The target is a Ryanodine receptor Ryr domain-containing protein from Bacteroidota.

Target sequence: MSDVNFQGTQEEWEALVLKNKIKTIAMACHEANRVWCMSNGDYSQKHWEEAEQSQQDSVIKGVEYRLSNPNSSYSALHNAWMQYKINNGWIYGVIKDVEKKTHPCIAPFEQLPIHQKKKDVLFCAIVDALK

Starting nanobody, numbered sequentially along the chain: DVQLVESGGGLVQPGGSLRLSCAASGDIFSIDAIGWYRQAPGKQRELVATILLLDVKVYADSVKGRFTISRDNAKNTVYLQMNSLRPEDTAVYYCNARQILSLGTRADYWGQGTLVTVSS

A model of the two together, with the target as the first chain:
Amino acid sequence: MSDVNFQGTQEEWEALVLKNKIKTIAMACHEANRVWCMSNGDYSQKHWEEAEQSQQDSVIKGVEYRLSNPNSSYSALHNAWMQYKINNGWIYGVIKDVEKKTHPCIAPFEQLPIHQKKKDVLFCAIVDALK
Amino acid sequence: DVQLVESGGGLVQPGGSLRLSCAASGDIFSIDAIGWYRQAPGKQRELVATILLLDVKVYADSVKGRFTISRDNAKNTVYLQMNSLRPEDTAVYYCNARQILSLGTRADYWGQGTLVTVSS
């Protein structure tokens, strides 16, 4: 178990508590999404510790978005995720490909298959329950 | 609501040891940080040690290497093992539990404190 040697202001300590909570929620969301993907035949998602940094960052940003926008629609969450991916060079592609930065869900929310839309529902439910 | 009951304080000589206990009850599943603060006469309350989610432990520099925070989840109890005690460690020690309710809002719950006196 890690011990953190804190050398900072009261505000920095309080920010660490919040940051750790956000990470904890993000890990739960990621693992739930991984299982949801498996139930739909997609075994490509790694456990949190082995996931790409870009994946971890996008999940954390999603948690932060939902905490800041607790009554937002599921399409709003999808749009925030999509904009984050686009800002990092990702484009639509039929196959998720980390090297080419393609993702099949870079499309309007309304055009997503129902099982993909339910990822956003699951995400929000977890964030709301753990906040 | 969270209730916190501290125990284990007392009088000890410099270089001695004490173990503090904090028994937590109530709405304990929403606690984001739990640990110990202390307040010496005429000073502000200061963080001593805390356990965050995922068992991340944080210590004040003044106690690192001498104090160890731990917990027993079956008993919902947090411990502070205090070794190599110094007169400067004399204070009322308070257990604190923190819930983060939103990005800008938190709740803090405090015990009533337990006195530790390190007399030369």
């Amino acid at each position: 178990m890690s011990d953190v040697n804190f050398q900072g202001t009261q505000e920095e300590w309080e920010a660490l508590v919040l940051k750790n909570k956000i990470k904890t929620i993000a890990m739960a969301c990621h693992e739930a999404n991984r299982v949801w993907c498996m139930s739909n035949g997609d075994y490509s998602q790694k456990h949190w510790e082995e996931a790409e940094q870009s994946q971890q960052d996008s999940v954390i940003k999603g948690v932060e978005y939902r905490l800041s926008n607790p009554n937002s629609s599921y399409s709003a969450l999808h749009n925030a995720w999509m904009q984050y991916k686009i800002n990092n060079g990702w484009i639509y592609g039929v196959i998720k490909d980390v090297e080419k930065k393609t993702h099949p869900c870079i499309a309007p929310f309304e055009q997503l298959p129902i099982h993909q839309k339910k990822k956003d529902v699951l995400f929000c439910a977890i964030v709301d329950a753990l906040k | 609501d969270v209730q916190l009951v501290e125990s284990g304080g007392g009088l000890v000589q410099p270089g001695g040891s004490l173990r503090l206990s904090c028994a937590a009850s109530g709405d304990i599943f929403s606690i984001d940080a739990i640990g110990w603060y202390r307040q010496a006469p005429g000073k502000q309350r200061e963080l001593v040690a805390t356990i965050l989610l995922l068992d991340v432990k944080v210590y004040a520099d003044s106690v690192k290497g001498r104090f160890t925070i731990s917990r027993d989840n079956a008993k919902n109890t947090v411990y502070l093992q205090m070794n190599s005690l110094r007169p400067e460690d004399t204070a009322v020690y308070y257990c604190n539990a923190r819930q983060i309710l939103s990005l800008g809002t938190r709740a803090d719950y405090w015990g009533q404190g337990t006195l530790v006196t390190v007399s030369s």

All structures and binding outcomes here are computed predictions, not measurements.

## Trial 1: D55N + D108H

In this model, D55N + D108H appears to leave the binder worse at binding the target. Beforehand, D55 in CDR2 only grazes target S2, and D108 in CDR3 has no steady partner. The variant cannot be placed confidently, so contacts do not explain the loss. The starting design remains the template, the best design so far.

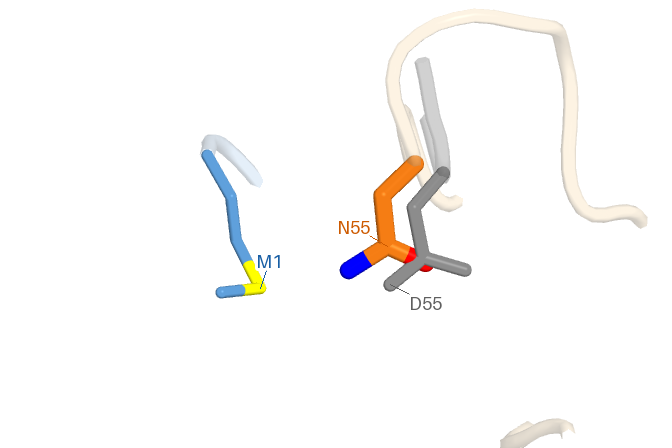
D55N beside target M1, with the old side chain gray, the new one orange and the target blue. Throughout, dashed lines are the polar contacts of just the one model drawn; a bond that most other predictions lack is treated as absent in the text.

## Trial 2: L52N + L103W

As a result of L52N + L103W, much predicted affinity is lost. In the template, L52 in CDR2 rests against target L16 and N20, and L103 in CDR3 against target L18, L67 and S68. The variant has no reliable pose. Polar asparagine, bulky tryptophan or both may disrupt these largely hydrophobic contacts. Neither is kept.

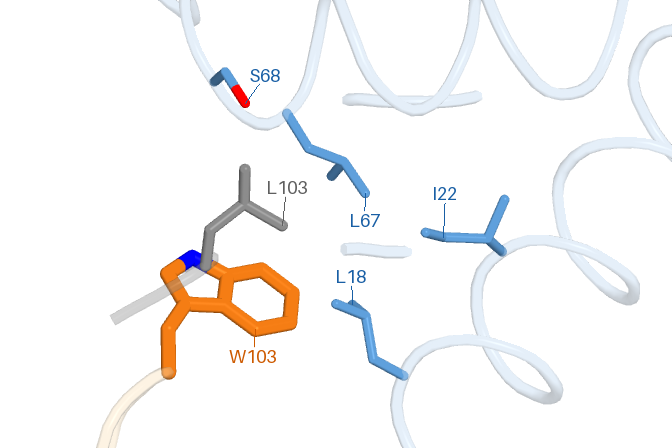
L103W with target L18, I22, L67 and S68.

## Trial 3: D55N + G104T

For D55N + G104T, the model expects binding to rise. Position 55 loses its charge and goes from grazing target S2 to packing against M1, while 104 in CDR3 has no steady contact before or after. Binder Y59 gains a backbone hydrogen bond with target F6. Better strand pairing may explain the gain, though neither replacement can be credited alone. Both enter the template.

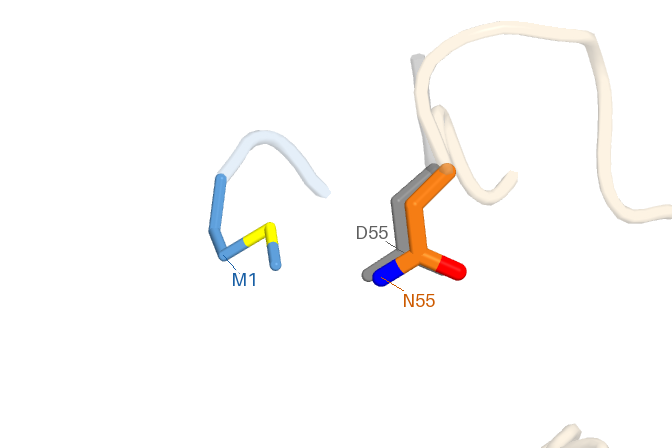
D55N with target M1.

## Trial 4: I31L + I100V

The predicted call on I31L + I100V is no real difference. Position 31 in CDR1 has no lasting target contact either way. In CDR3, the shorter V100 loses target V17 but retains L18 and K21, including a backbone hydrogen bond to K21, which may be enough. Binder Y59 also loses contact with target D3. The template is unchanged.

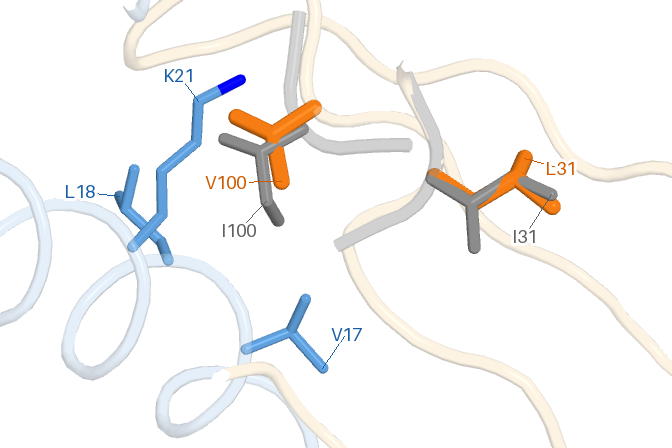
I100V + I31L with target V17, L18 and K21.

## Trial 5: F29S + R98L

In this model, F29S + R98L appears to improve binding. R98 in CDR3 forms a salt bridge with target E14, whereas leucine packs against V17 on the same helix. Position 29 in CDR1 makes no steady contact in either form.

Hydrophobic packing may be worth more here than the salt bridge, although an indirect effect of F29S is possible. The gain comes even though binder D108 now lies near the like-charged target E14, and binder L52 and D61 lose packing against target L16 and Q7, respectively. Both replacements carry forward.

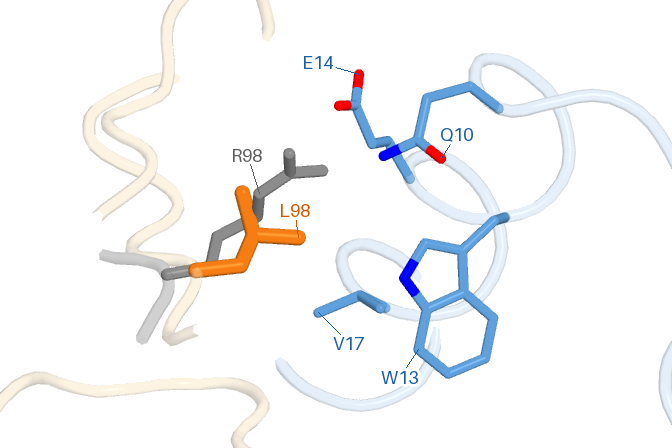
R98L with target Q10, W13, E14 and V17.

## Trial 6: D32Y + R106K

With D32Y + R106K, computed affinity drops sharply. The template has salt bridges from D32 in CDR1 to target K21 and from R106 in CDR3 to target E14. Tyrosine removes a charge while lysine preserves one, making D32Y the likelier cause. However, the variant's placement is uncertain and neither change is isolated. The template stays.

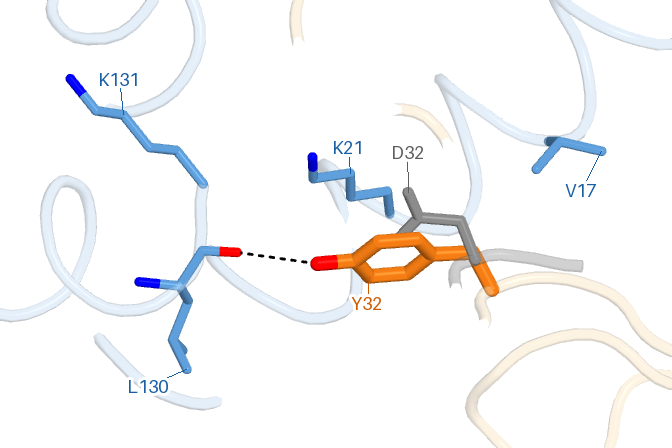
D32Y with target V17, K21, L130 and K131.

## Trial 7: L52M + L98I

For L52M + L98I, the model expects binding to fall. M52 keeps leucine's contacts with target W13, V17 and N20 and adds L16, while I98 still meets V17. Binder I100, however, loses its backbone hydrogen bond to target K21. The new shapes may shift the fit, so touching more residues need not help. The pair is dropped.

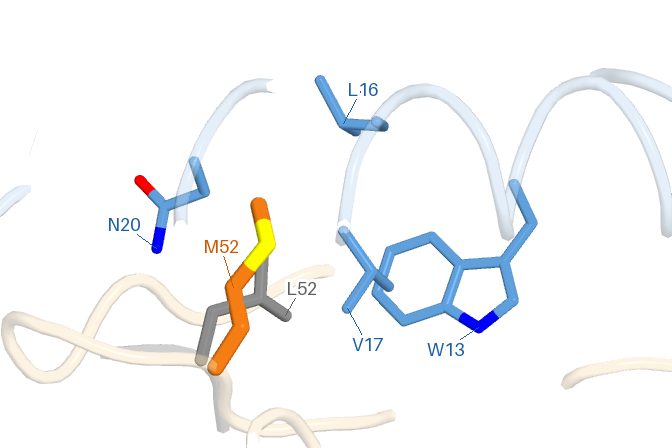
L52M with target W13, L16, V17 and N20.

## Trial 8: L54R + D108H

For L54R + D108H, the prediction is better binding. In CDR2, R54 retains leucine's packing against target T24 and M27 and adds hydrogen bonds to N20 and T24. It also lies against target K23 despite their like charges. Arginine's long aliphatic stem and polar tip seem to suit this mixed surface.

H108 replaces a like-charge approach to target E14 with a hydrogen bond, while binder R106 loses its salt bridge to that glutamate. Either replacement could drive the gain, and both join the template.

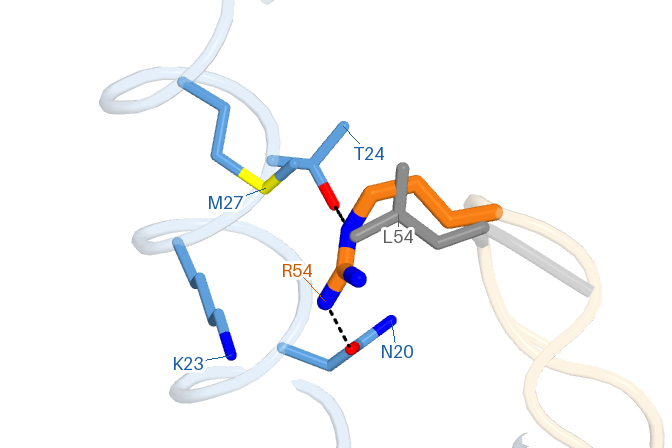
L54R with target N20, K23, T24 and M27.

## Trial 9: V58P + I100N

In this model, V58P + I100N appears to weaken binding. V58 in CDR2 touches target V4, F6 and W13, but proline keeps only F6. Polar N100 merely brushes target K21, and binder L101 takes over the V17 and L18 packing and the backbone bond to K21. That rearrangement apparently cannot offset the losses. The template stands.

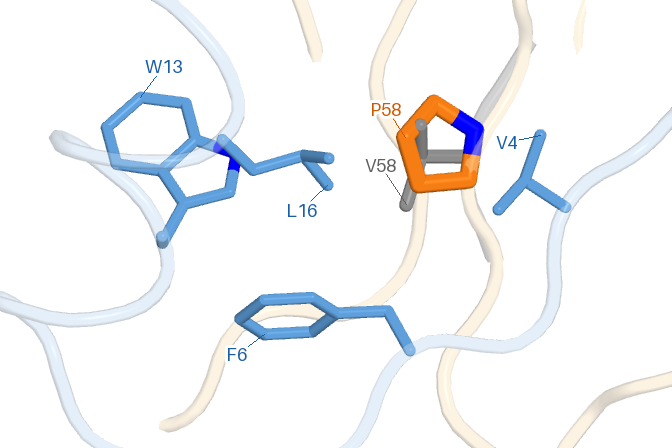
V58P with target V4, F6, W13 and L16.

## Trial 10: L52H + L53D

As a result of L52H + L53D, a great deal of predicted affinity is lost. H52 still meets target W13, V17 and N20. D53 in CDR2 gives up leucine's packing against target K21 and T24 and its backbone hydrogen bond to N20. Binder R54 also loses its bond to that asparagine. A short, charged side chain probably suits 53 poorly, though histidine may contribute. Neither is retained.

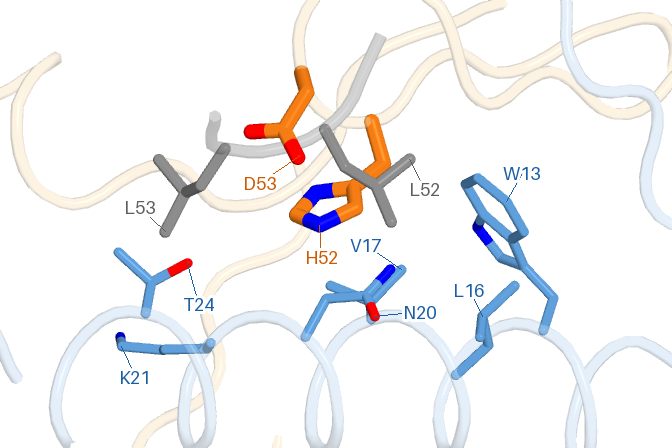
L52H + L53D with target W13, L16, V17, N20, K21 and T24.

## Trial 11: L53I + V56T

For L53I + V56T, binding is expected to fall. I53 keeps leucine's partners, and T56 in CDR2, like valine, only skims target S2, V4 and N20. Binder R54 stops packing against target K23, but otherwise the contacts offer little explanation. The template is unchanged.

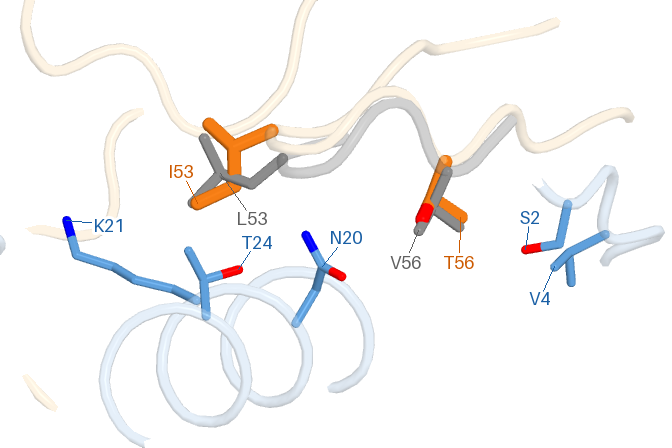
L53I + V56T with target S2, V4, N20, K21 and T24.

## Trial 12: L53V + R54G

The model's call on L53V + R54G is worse binding. V53 holds on to target N20 and T24 but no longer reaches K21, and glycine loses all of R54's packing and hydrogen bonds. Shortening both residues probably leaves too little against the target helix. Both replacements are discarded.

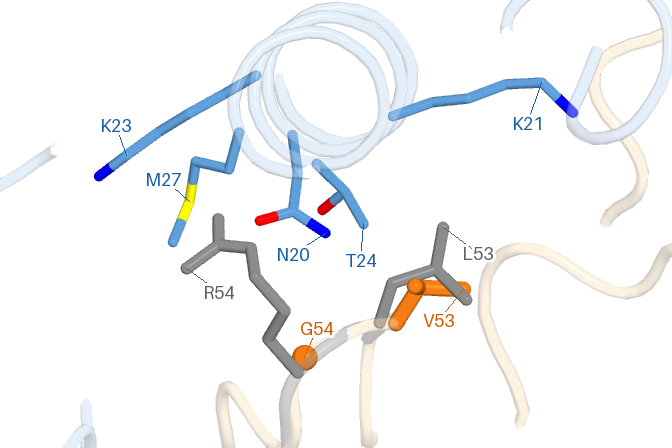
R54G + L53V with target N20, K21, K23, T24 and M27.

## Trial 13: L52M + R54E

In this model, L52M + R54E appears to make a weaker binder. M52 trades target W13 for L16. Glutamate might seem a natural partner for target K23, yet E54 forms no salt bridge and only packs against T24. Losing arginine's reach and hydrogen bonds may matter, although L52M also features in an earlier loss. The template stays.

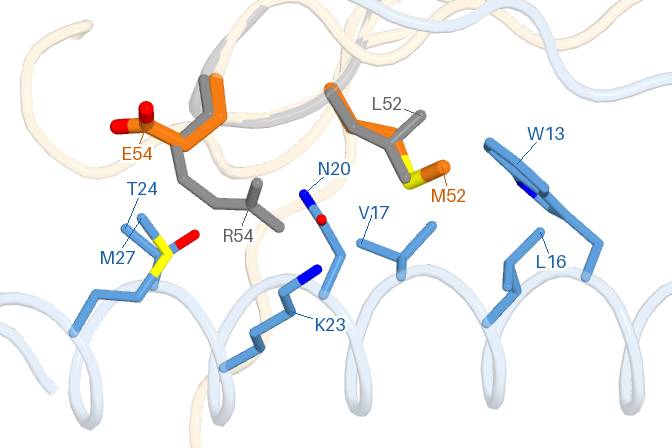
R54E + L52M with target W13, L16, V17, N20, K23, T24 and M27.

## Trial 14: L53Y + Y59N

With L53Y + Y59N, modelled affinity falls steeply. Y53 keeps target T24 but loses K21 and the backbone bond to N20. N59 in CDR2 preserves backbone pairing with target V4 and F6 but loses the packing against D3. Binder R54 also loses its hydrogen bond to target N20 and its contact with K23, suggesting that a ring at 53 disturbs the loop. Neither carries forward.

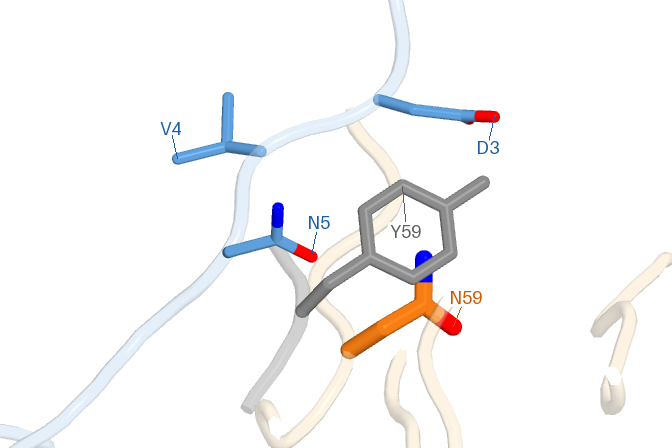
Y59N with target D3, V4 and N5.

## Trial 15: L52K + I100V

For L52K + I100V, the model expects binding to fall a long way. K52 keeps leucine's partners but brings a charge beside target W13 and V17, and binder framework residues Y37 and L47 lose their interactions with that tryptophan. V100 loses packing against target K21 while keeping the backbone bond. Since I100V is tolerated in trial 4, albeit on an earlier template, burying lysine is the likelier problem. The pair is dropped.

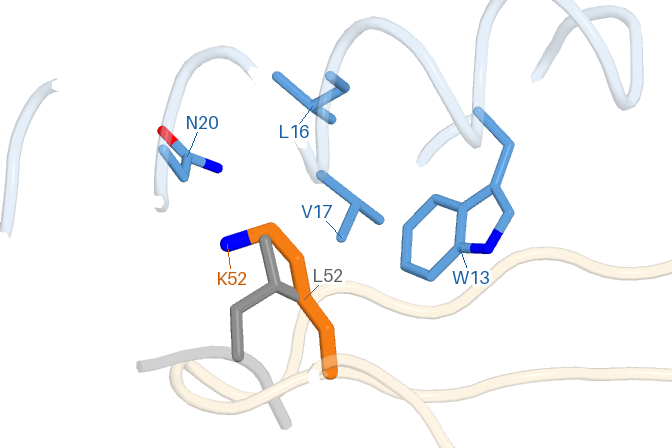
L52K with target W13, L16, V17 and N20.

## Trial 16: N55G + V58I

The predicted call on N55G + V58I is worse binding. Position 55 only grazes target S2 in both designs. I58 keeps target F6 and W13 but exchanges V4 for L16, and binder L52 loses target W13. The larger side chain may crowd this patch, or glycine may loosen the loop. The template stands.

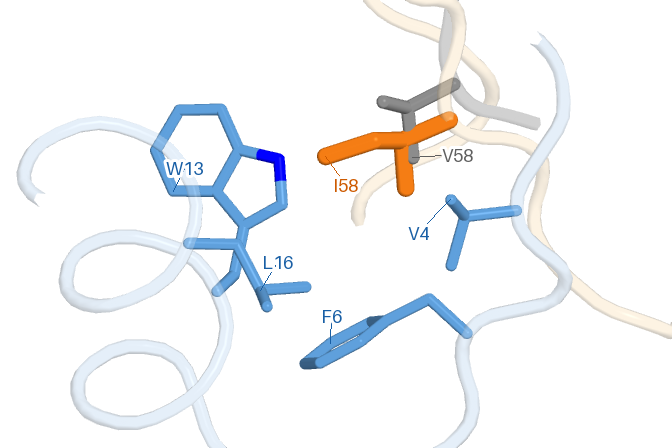
V58I with target V4, F6, W13 and L16.

## What the predictions favor

The best design is the template from trial 8, carrying F29S + L54R + D55N + R98L + G104T + D108H. It is predicted to bind far better than the start, with a confidently modelled interface.

Final sequence: DVQLVESGGGLVQPGGSLRLSCAASGDISSIDAIGWYRQAPGKQRELVATILLRNVKVYADSVKGRFTISRDNAKNTVYLQMNSLRPEDTAVYYCNALQILSLTTRAHYWGQGTLVTVSS

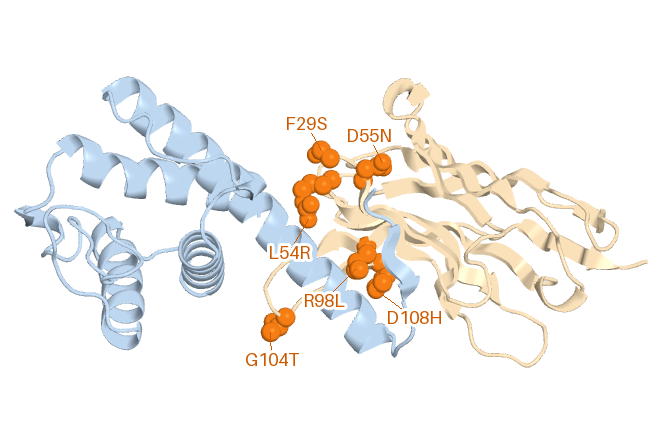
The final complex, with the target pale blue, the binder pale orange and side chains that differ from the start as orange spheres.

The predictions favor a binder whose CDR2 pairs with the target's N-terminal strand, through the backbones of K57 and Y59, while aliphatic side chains cover the adjoining helix. That means leucine at binder positions 52, 53, 98 and 103, valine at 58, and isoleucine or possibly valine at 100. Binder Y37, L47 and T50 help surround target W13.

Around this core, they favor matched polar partners: an acid at binder 32 for target K21, arginine at 54 for target N20 and T24, and histidine at 108 for target E14. The last may depend on context, since D108H appears in both a losing and a winning pair.

They disfavor polar or charged residues at binder 52, departures from leucine at 53, glycine or glutamate at 54, and proline or isoleucine at 58. Large aromatics at 32 and 103 are also suspect. Because every trial combines two replacements, these single-position preferences remain inferences.